An isoleucine sits on one strand of the target, a greasy side chain in a stretch otherwise rich in arginine and lysine. The protein is a bacterial DUF3253 domain-containing protein, and its designed partner is a helical minibinder of 78 residues. Nothing here has been measured: the structures and all effects on binding are computed predictions.

The target sequence: MDELLIETAMKAIRDYLRTRPDAADTVEGIHEWWITWPGEAEPLTITRAALERLEAGGELERRRIGKRELWRARREG

The binder that serves as the first working design: DDDDDMDEFLDDLEKEYKDNPEMQEIIKLMKEVKKNPSEESIAKLKEKIKRAAFVSGGPGLAKTLLQFLTKIYIKKLQ

Modelled complex:
């Protein structure tokens, strides 16, 4: 169950970045604005898991901004 | 502490957006408003943030900046 939800969130994040490659936001902003939930929004933990998988796969990076994290497409090193 | 949170956030944001003149101006104004807050300066800065180019890609980031300004306003009333 959670696996399908995480994969759906990952697809939505990829789709958002395809048209907005410089977009960057907090996990809350991504959860609320990058992902279009088909019904009620899933728990924030689903979005966090999706972001962590995309980071592990080299598609995203996180940046620490104060006590918060900002997520964005991974930039060339 | 709210002062430390905002200071850390703005310092790190300044580094992350060093090549973005619009964001540099917003950060400068945030620091000025924190030092010398007024209802007018807070309202003007909120409107500037809402119209900024980064909002389409970072509405959560914009919300965070607006929340800091609201906290400054509330603290001024106390």
């Amino acid at each position: 169950m959670d696996e399908l939800l995480i994969e759906t969130a990952m697809k939505a994040i990829r789709d958002y970045l395809r048209t907005r490659p410089d977009a960057a936001d907090t996990v809350e902003g991504i959860h609320e604005w990058w992902i279009t939930w088909p019904g009620e929004a899933e728990p924030l933990t689903i979005t966090r898991a999706a972001l962590e998988r995309l980071e592990a796969g080299g598609e995203l990076e996180r940046r620490r901004i104060g006590k918060r994290e900002l997520w964005r497409a991974r930039r060339e090193g | 502490d709210d002062d430390d949170d905002m200071d850390e956030f703005l310092d790190d944001l300044e580094k992350e957006y060093k090549d973005n003149p619009e964001m540099q101006e917003i950060i400068k104004l945030m620091k000025e408003v924190k030092k010398n807050p007024s209802e007018e300066s807070i309202a003007k800065l909120k409107e500037k943030i809402k119209r900024a180019a980064f909002v389409s890609g970072g509405p959560g980031l914009a919300k965070t900046l607006l929340q800091f300004l609201t906290k400054i306003y509330i603290k001024k009333l106390q």

Binder G58 lies in a loop, just grazing target A24 and D25. Is predicted binding gained or reduced with G58N? Reduced, so glycine stays. The asparagine rests against target A23 and hydrogen-bonds to the backbone of A24, while the backbone bond to target Y16 passes from binder S56 to G57. Perhaps the loop needs glycine's flexibility more than the added contacts.

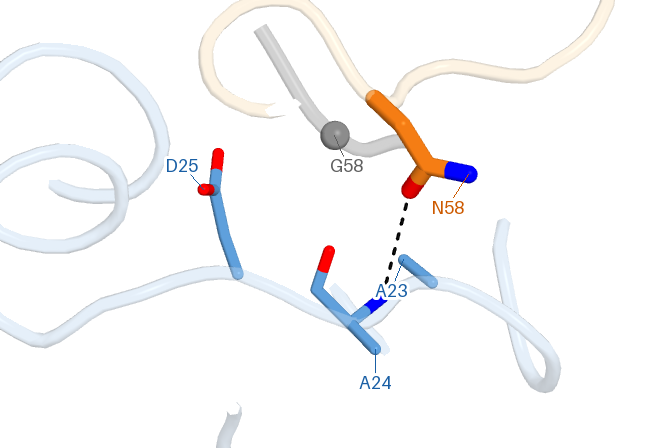
G58N beside target A23, A24 and D25, with the old side chain in gray, the new one in orange and target residues in blue. Only one of the repeated predictions is pictured each time, with dashes for its possible hydrogen bonds; a bond that most other predictions lack is treated as absent in the text.

In binder helix 1, D5 forms a salt bridge with target R68, and in helix 5, T64 leans on the same arginine. Would you agree that D5E with T64V makes a better binder? The prediction agrees, and this becomes the working design. E5 keeps the bridge and V64 the packing, though binder S56 loses its bond to target Y16. Valine may suit the arginine's hydrocarbon stem, but this variant alone cannot divide the credit.

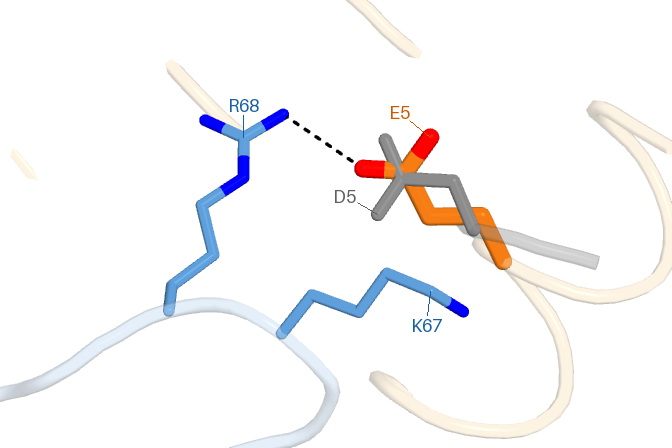
D5E near target K67 and R68.

What would you expect from L66V, at a helix 5 position with no lasting target contact? Expect stronger binding, and the substitution carries forward. V66 makes no steady contact either, but the backbone bond from binder S56 to target Y16 returns. A shift in the binder's own packing is a plausible, indirect cause.

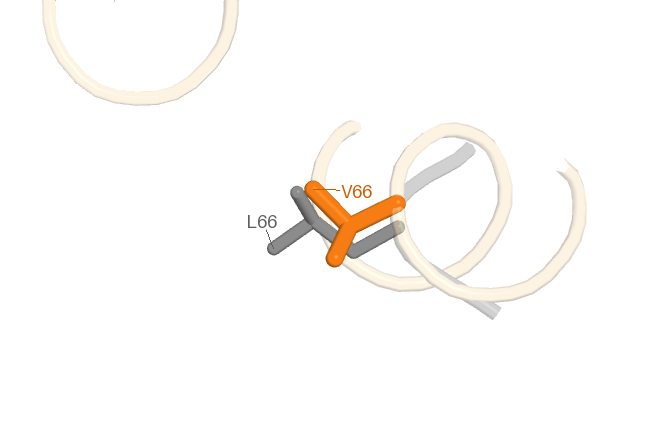
L66V, with no target residue close enough to draw.

Binder Y17 in helix 1 brushes target A24, L70 and R72, while V55 in helix 4 has no regular partner on the target. Do Y17F and V55P together raise or lower predicted binding? They lower it sharply, and both are dropped. F17 settles against target L70 and binder F9 against G66, while binder E5 switches its salt bridge from R68 to K67 and E8 lets go of G66 and K67. Proline may disturb helix 4, though either substitution could be responsible.

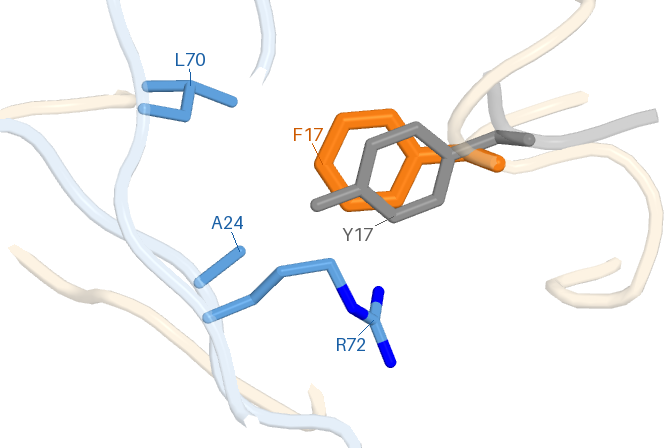
Y17F among target A24, L70 and R72.

Suppose Y17V alone replaces that lightly touching tyrosine. Is it fair to call this variant a better binder? No, it is predicted to bind worse, and Y17 remains. Valine has no steady target contact, and the bond from binder S56 to target Y16 disappears. The ring's reach may be useful even where its touch is light.

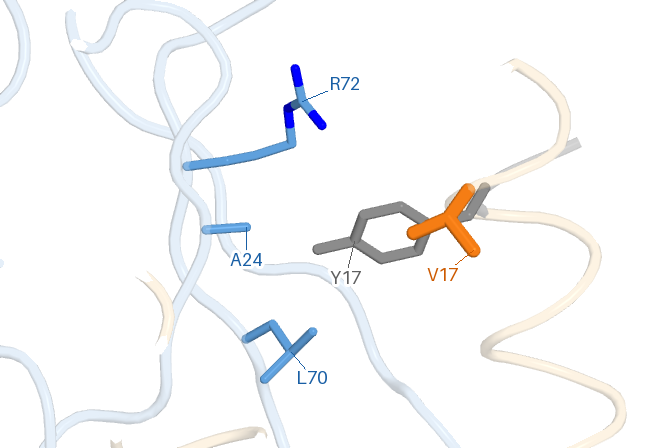
Y17V with target A24, L70 and R72.

Binder L65 in helix 5 has no consistent contact with the target. What should happen with L65M? Expect roughly unchanged binding, so the working design stands. Methionine also stays off the target, which probably explains the tolerance. Elsewhere, target K67 trades its salt bridge with binder E8 for packing with E5, the bond to target Y16 goes, and binder K71 no longer sits near the like charge of target R68.

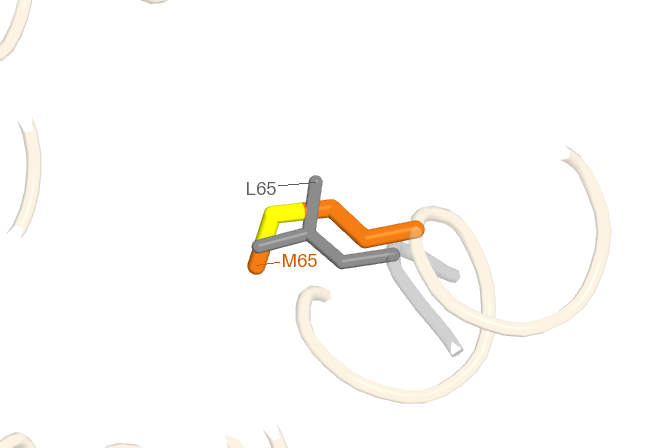
L65M, with no target residue within drawing range.

Binder D12 in helix 1 rests on target I65 and hydrogen-bonds to the backbone of G66, while the backbone of S56 in helix 4 bonds to target Y16. Is binding gained or reduced with D12Y and S56M? Greatly reduced, in the prediction, and neither is kept. Y12 spreads over target R63, I65 and L70 and bonds to R72, but M56 holds nothing steadily, binder L13 leaves I65, and E8 leaves G66 and K67. The tyrosine may win its contacts by displacing helix 1, though its effect is not isolated.

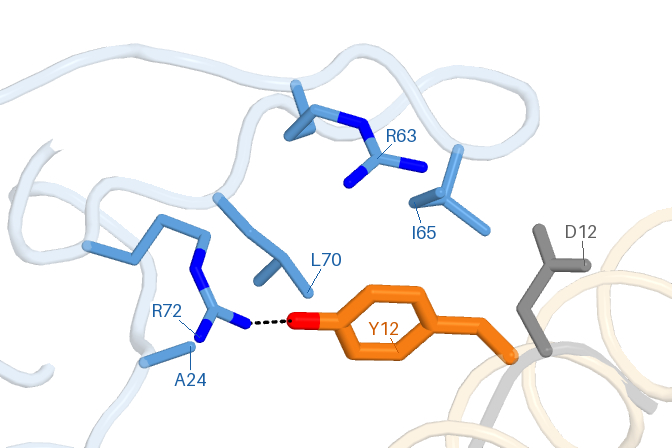
D12Y, with the old binder laid onto the new pose, near target A24, R63, I65, L70 and R72.

Binder V64 lies against target R68, and V64T would restore the original threonine. Would you agree that this improves the design? The model disagrees: computed binding is weaker, and valine stays. Threonine hydrogen-bonds to R68 in place of the packing. Since the two side chains are similar in size, this suggests that a nonpolar surface is worth more here than a polar bond competing with water.

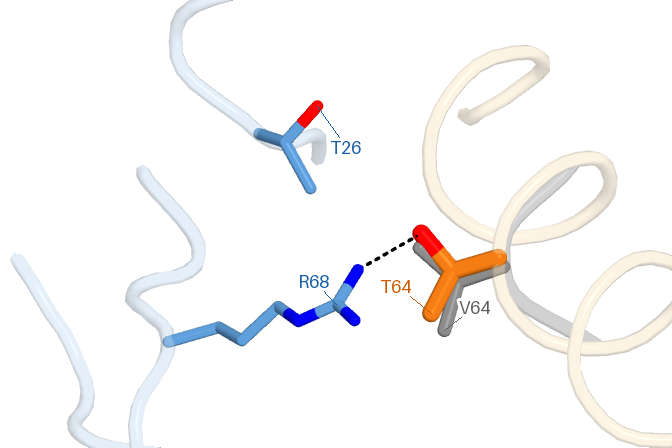
V64T next to target T26 and R68.

Binder F9 in helix 1 covers target I65 and R68, and the backbone of G57 in helix 4 bonds to target W34. What would you expect from F9V with G57V? Expect weaker binding, so both are left behind. V9 only skims target I65 and G66, V57 loses the W34 bond, and binder E8 and E16 shed contacts too. New packing of binder Y17 on target L70 and F54 on W33 apparently cannot compensate.

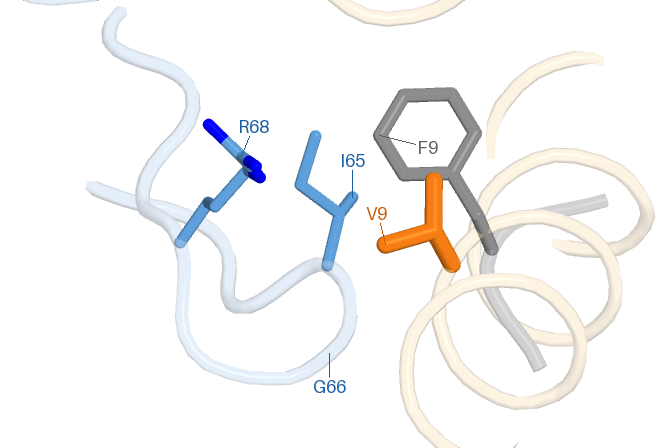
F9V near target I65, G66 and R68.

Binder E16 in helix 1 lies along target R63 and I65 and forms salt bridges with R63 and R72. Does E16R strengthen or weaken predicted binding? It weakens it severely, so glutamate is retained. The model can no longer place the binder reliably. The likely reason is repulsion, with a positive charge now facing a cluster of arginines.

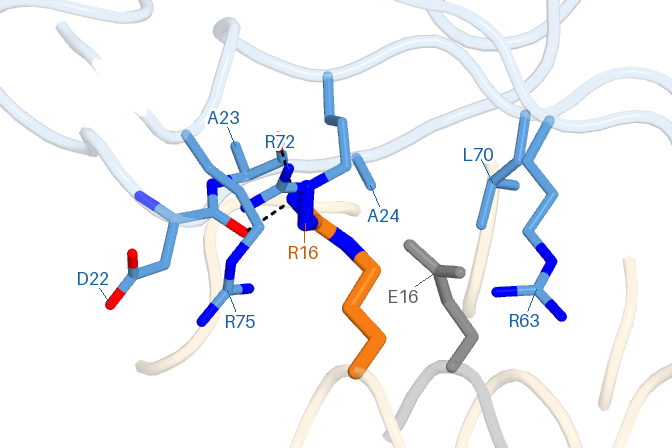
E16R amid target residues including R63, L70, R72 and R75.

Binder G60 in helix 5 makes a backbone hydrogen bond to target D25. Would you back G60N as an improvement? It is predicted to bind far worse and is discarded. No trustworthy arrangement of the complex emerges, but a side chain here plausibly obstructs the backbone's close approach to the aspartate.

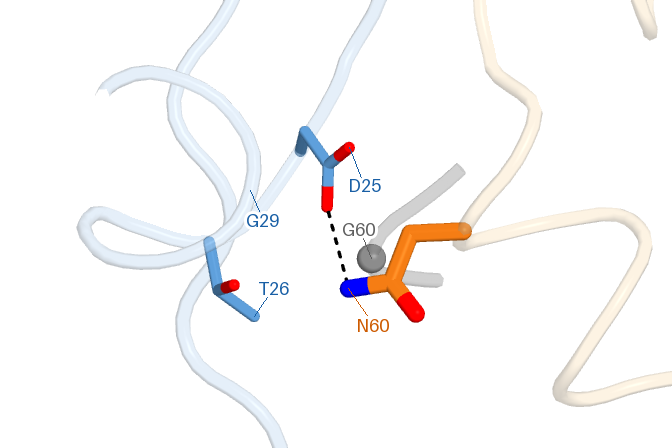
G60N beside target D25, T26 and G29.

Binder L13 in helix 1 nestles against target I65. What would L13W do? Expect much weaker binding, so leucine keeps its place. The binder's position on the target becomes uncertain, perhaps because tryptophan is too bulky for the space between helix and strand.

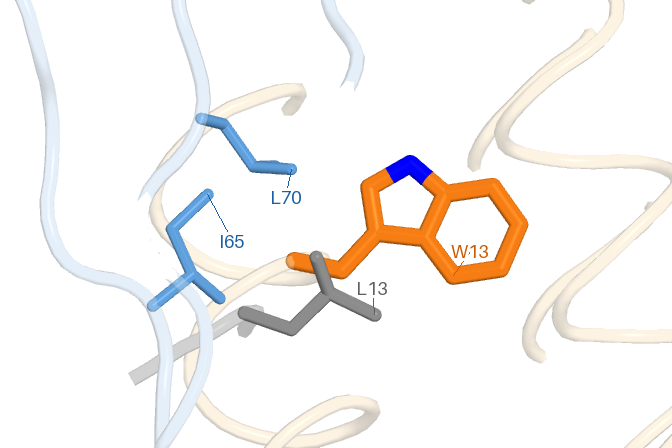
L13W with target I65 and L70.

Neither binder V55 in helix 4 nor K63 in helix 5 holds a steady target contact. Is modelled binding gained or reduced with V55P and K63L? Heavily reduced, and the working design is unchanged. There is no dependable pose to inspect. Both variants containing V55P fare very badly, which casts suspicion on the helix-breaking proline, but it is never tried alone.

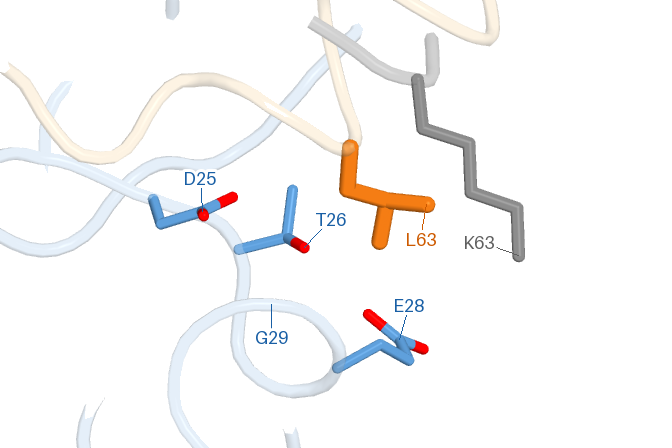
K63L near target D25, T26, E28 and G29.

Binder S56 bonds through its backbone to target Y16, and P59 in helix 5 sits against target W33. Would you agree that S56F with P59R binds better? The prediction puts it about level, so it is not adopted. F56 just grazes target A23, while R59 keeps the W33 packing and adds a backbone bond to D25. A loss and a gain may cancel, or both may matter little.

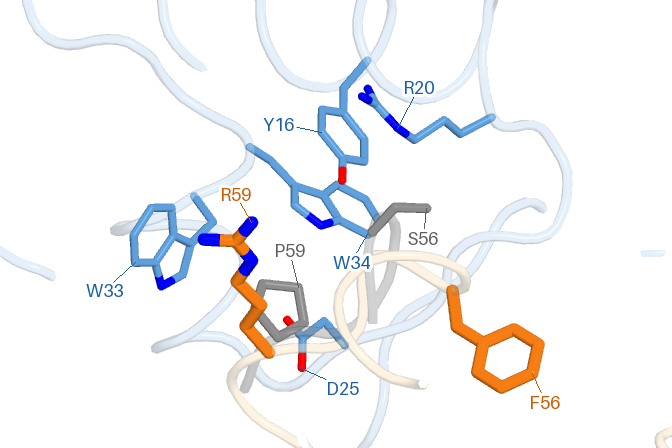
P59R and S56F with target Y16, R20, D25, W33 and W34.

What would you expect if L13Y put a tyrosine where the binder's leucine meets target I65? Expect far weaker binding, and L13 stays. Tyrosine still touches I65, while binder S56 loses its bond to target Y16 and K71 parts from target R68. These changes hardly explain so large a drop, though a big aromatic ring may simply fit poorly.

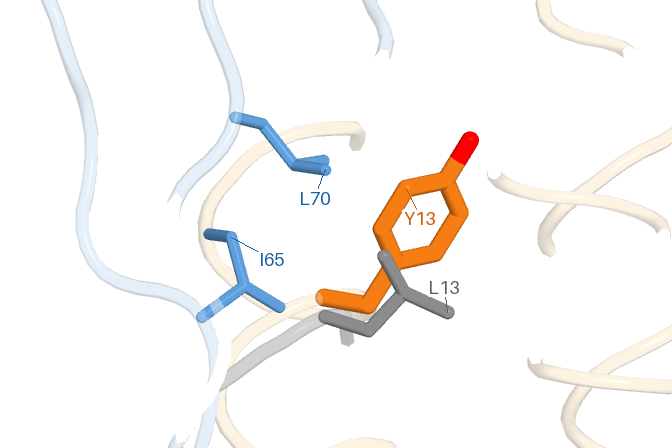
L13Y beside target I65 and L70.

Target R68 has a salt bridge with binder E5 and a nonpolar contact with V64. Is predicted binding gained or reduced with E5Q and V64D? Reduced by a wide margin, so neither carries forward. D64 forms its own bridge to R68, but Q5 disengages, and the links from binder E8 to target K67 and from S56 to Y16 vanish. Moving the charge seems a poor trade for anchoring helix 1 and packing against the arginine, though the two effects cannot be separated.

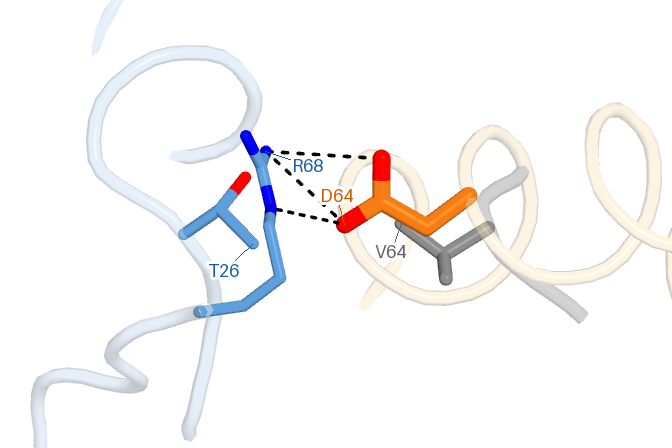
V64D next to target T26 and R68.

The best design overall carries D5E, T64V and L66V. It is predicted to bind far better than the starting binder, with a confidently modelled interface.

Its sequence: DDDDEMDEFLDDLEKEYKDNPEMQEIIKLMKEVKKNPSEESIAKLKEKIKRAAFVSGGPGLAKVLVQFLTKIYIKKLQ

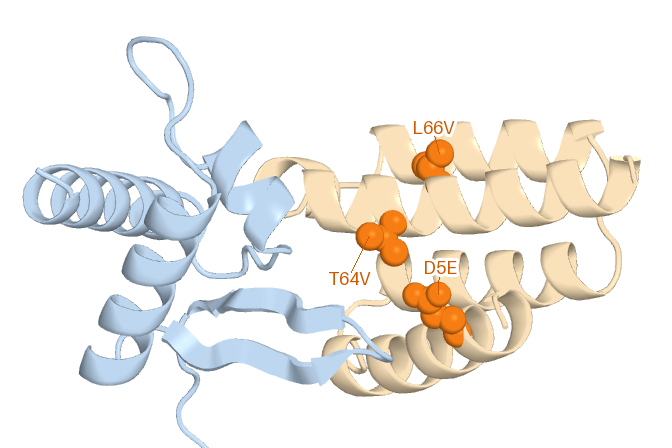
The whole final complex, with the target in pale blue, the binder in pale orange and the side chains that differ from the start as orange spheres.

For this target, the predictions favor a helix that pairs a hydrophobic center with acidic flanks. Binder F9 and L13 meet target I65, with D12 alongside bonding to the backbone of G66. Around them, binder E5 pairs with target R68, E8 with K67, and E16 with R63 and R72. Position 64 does best with nonpolar valine against target R68, and valine at 66 appears to help indirectly.

A second patch relies largely on the binder's backbone, with G57 bonding to target W34 and G60 and L61 to D25, while P59 rests on W33. Here the predictions favor glycine at binder positions 58 and 60, and possibly 57. They argue against large aromatics at 13, a positive charge at 16, shrinking Y17 to valine and, less certainly, proline at 55. Extra contacts alone are a poor guide, since several variants add them and still lose predicted binding.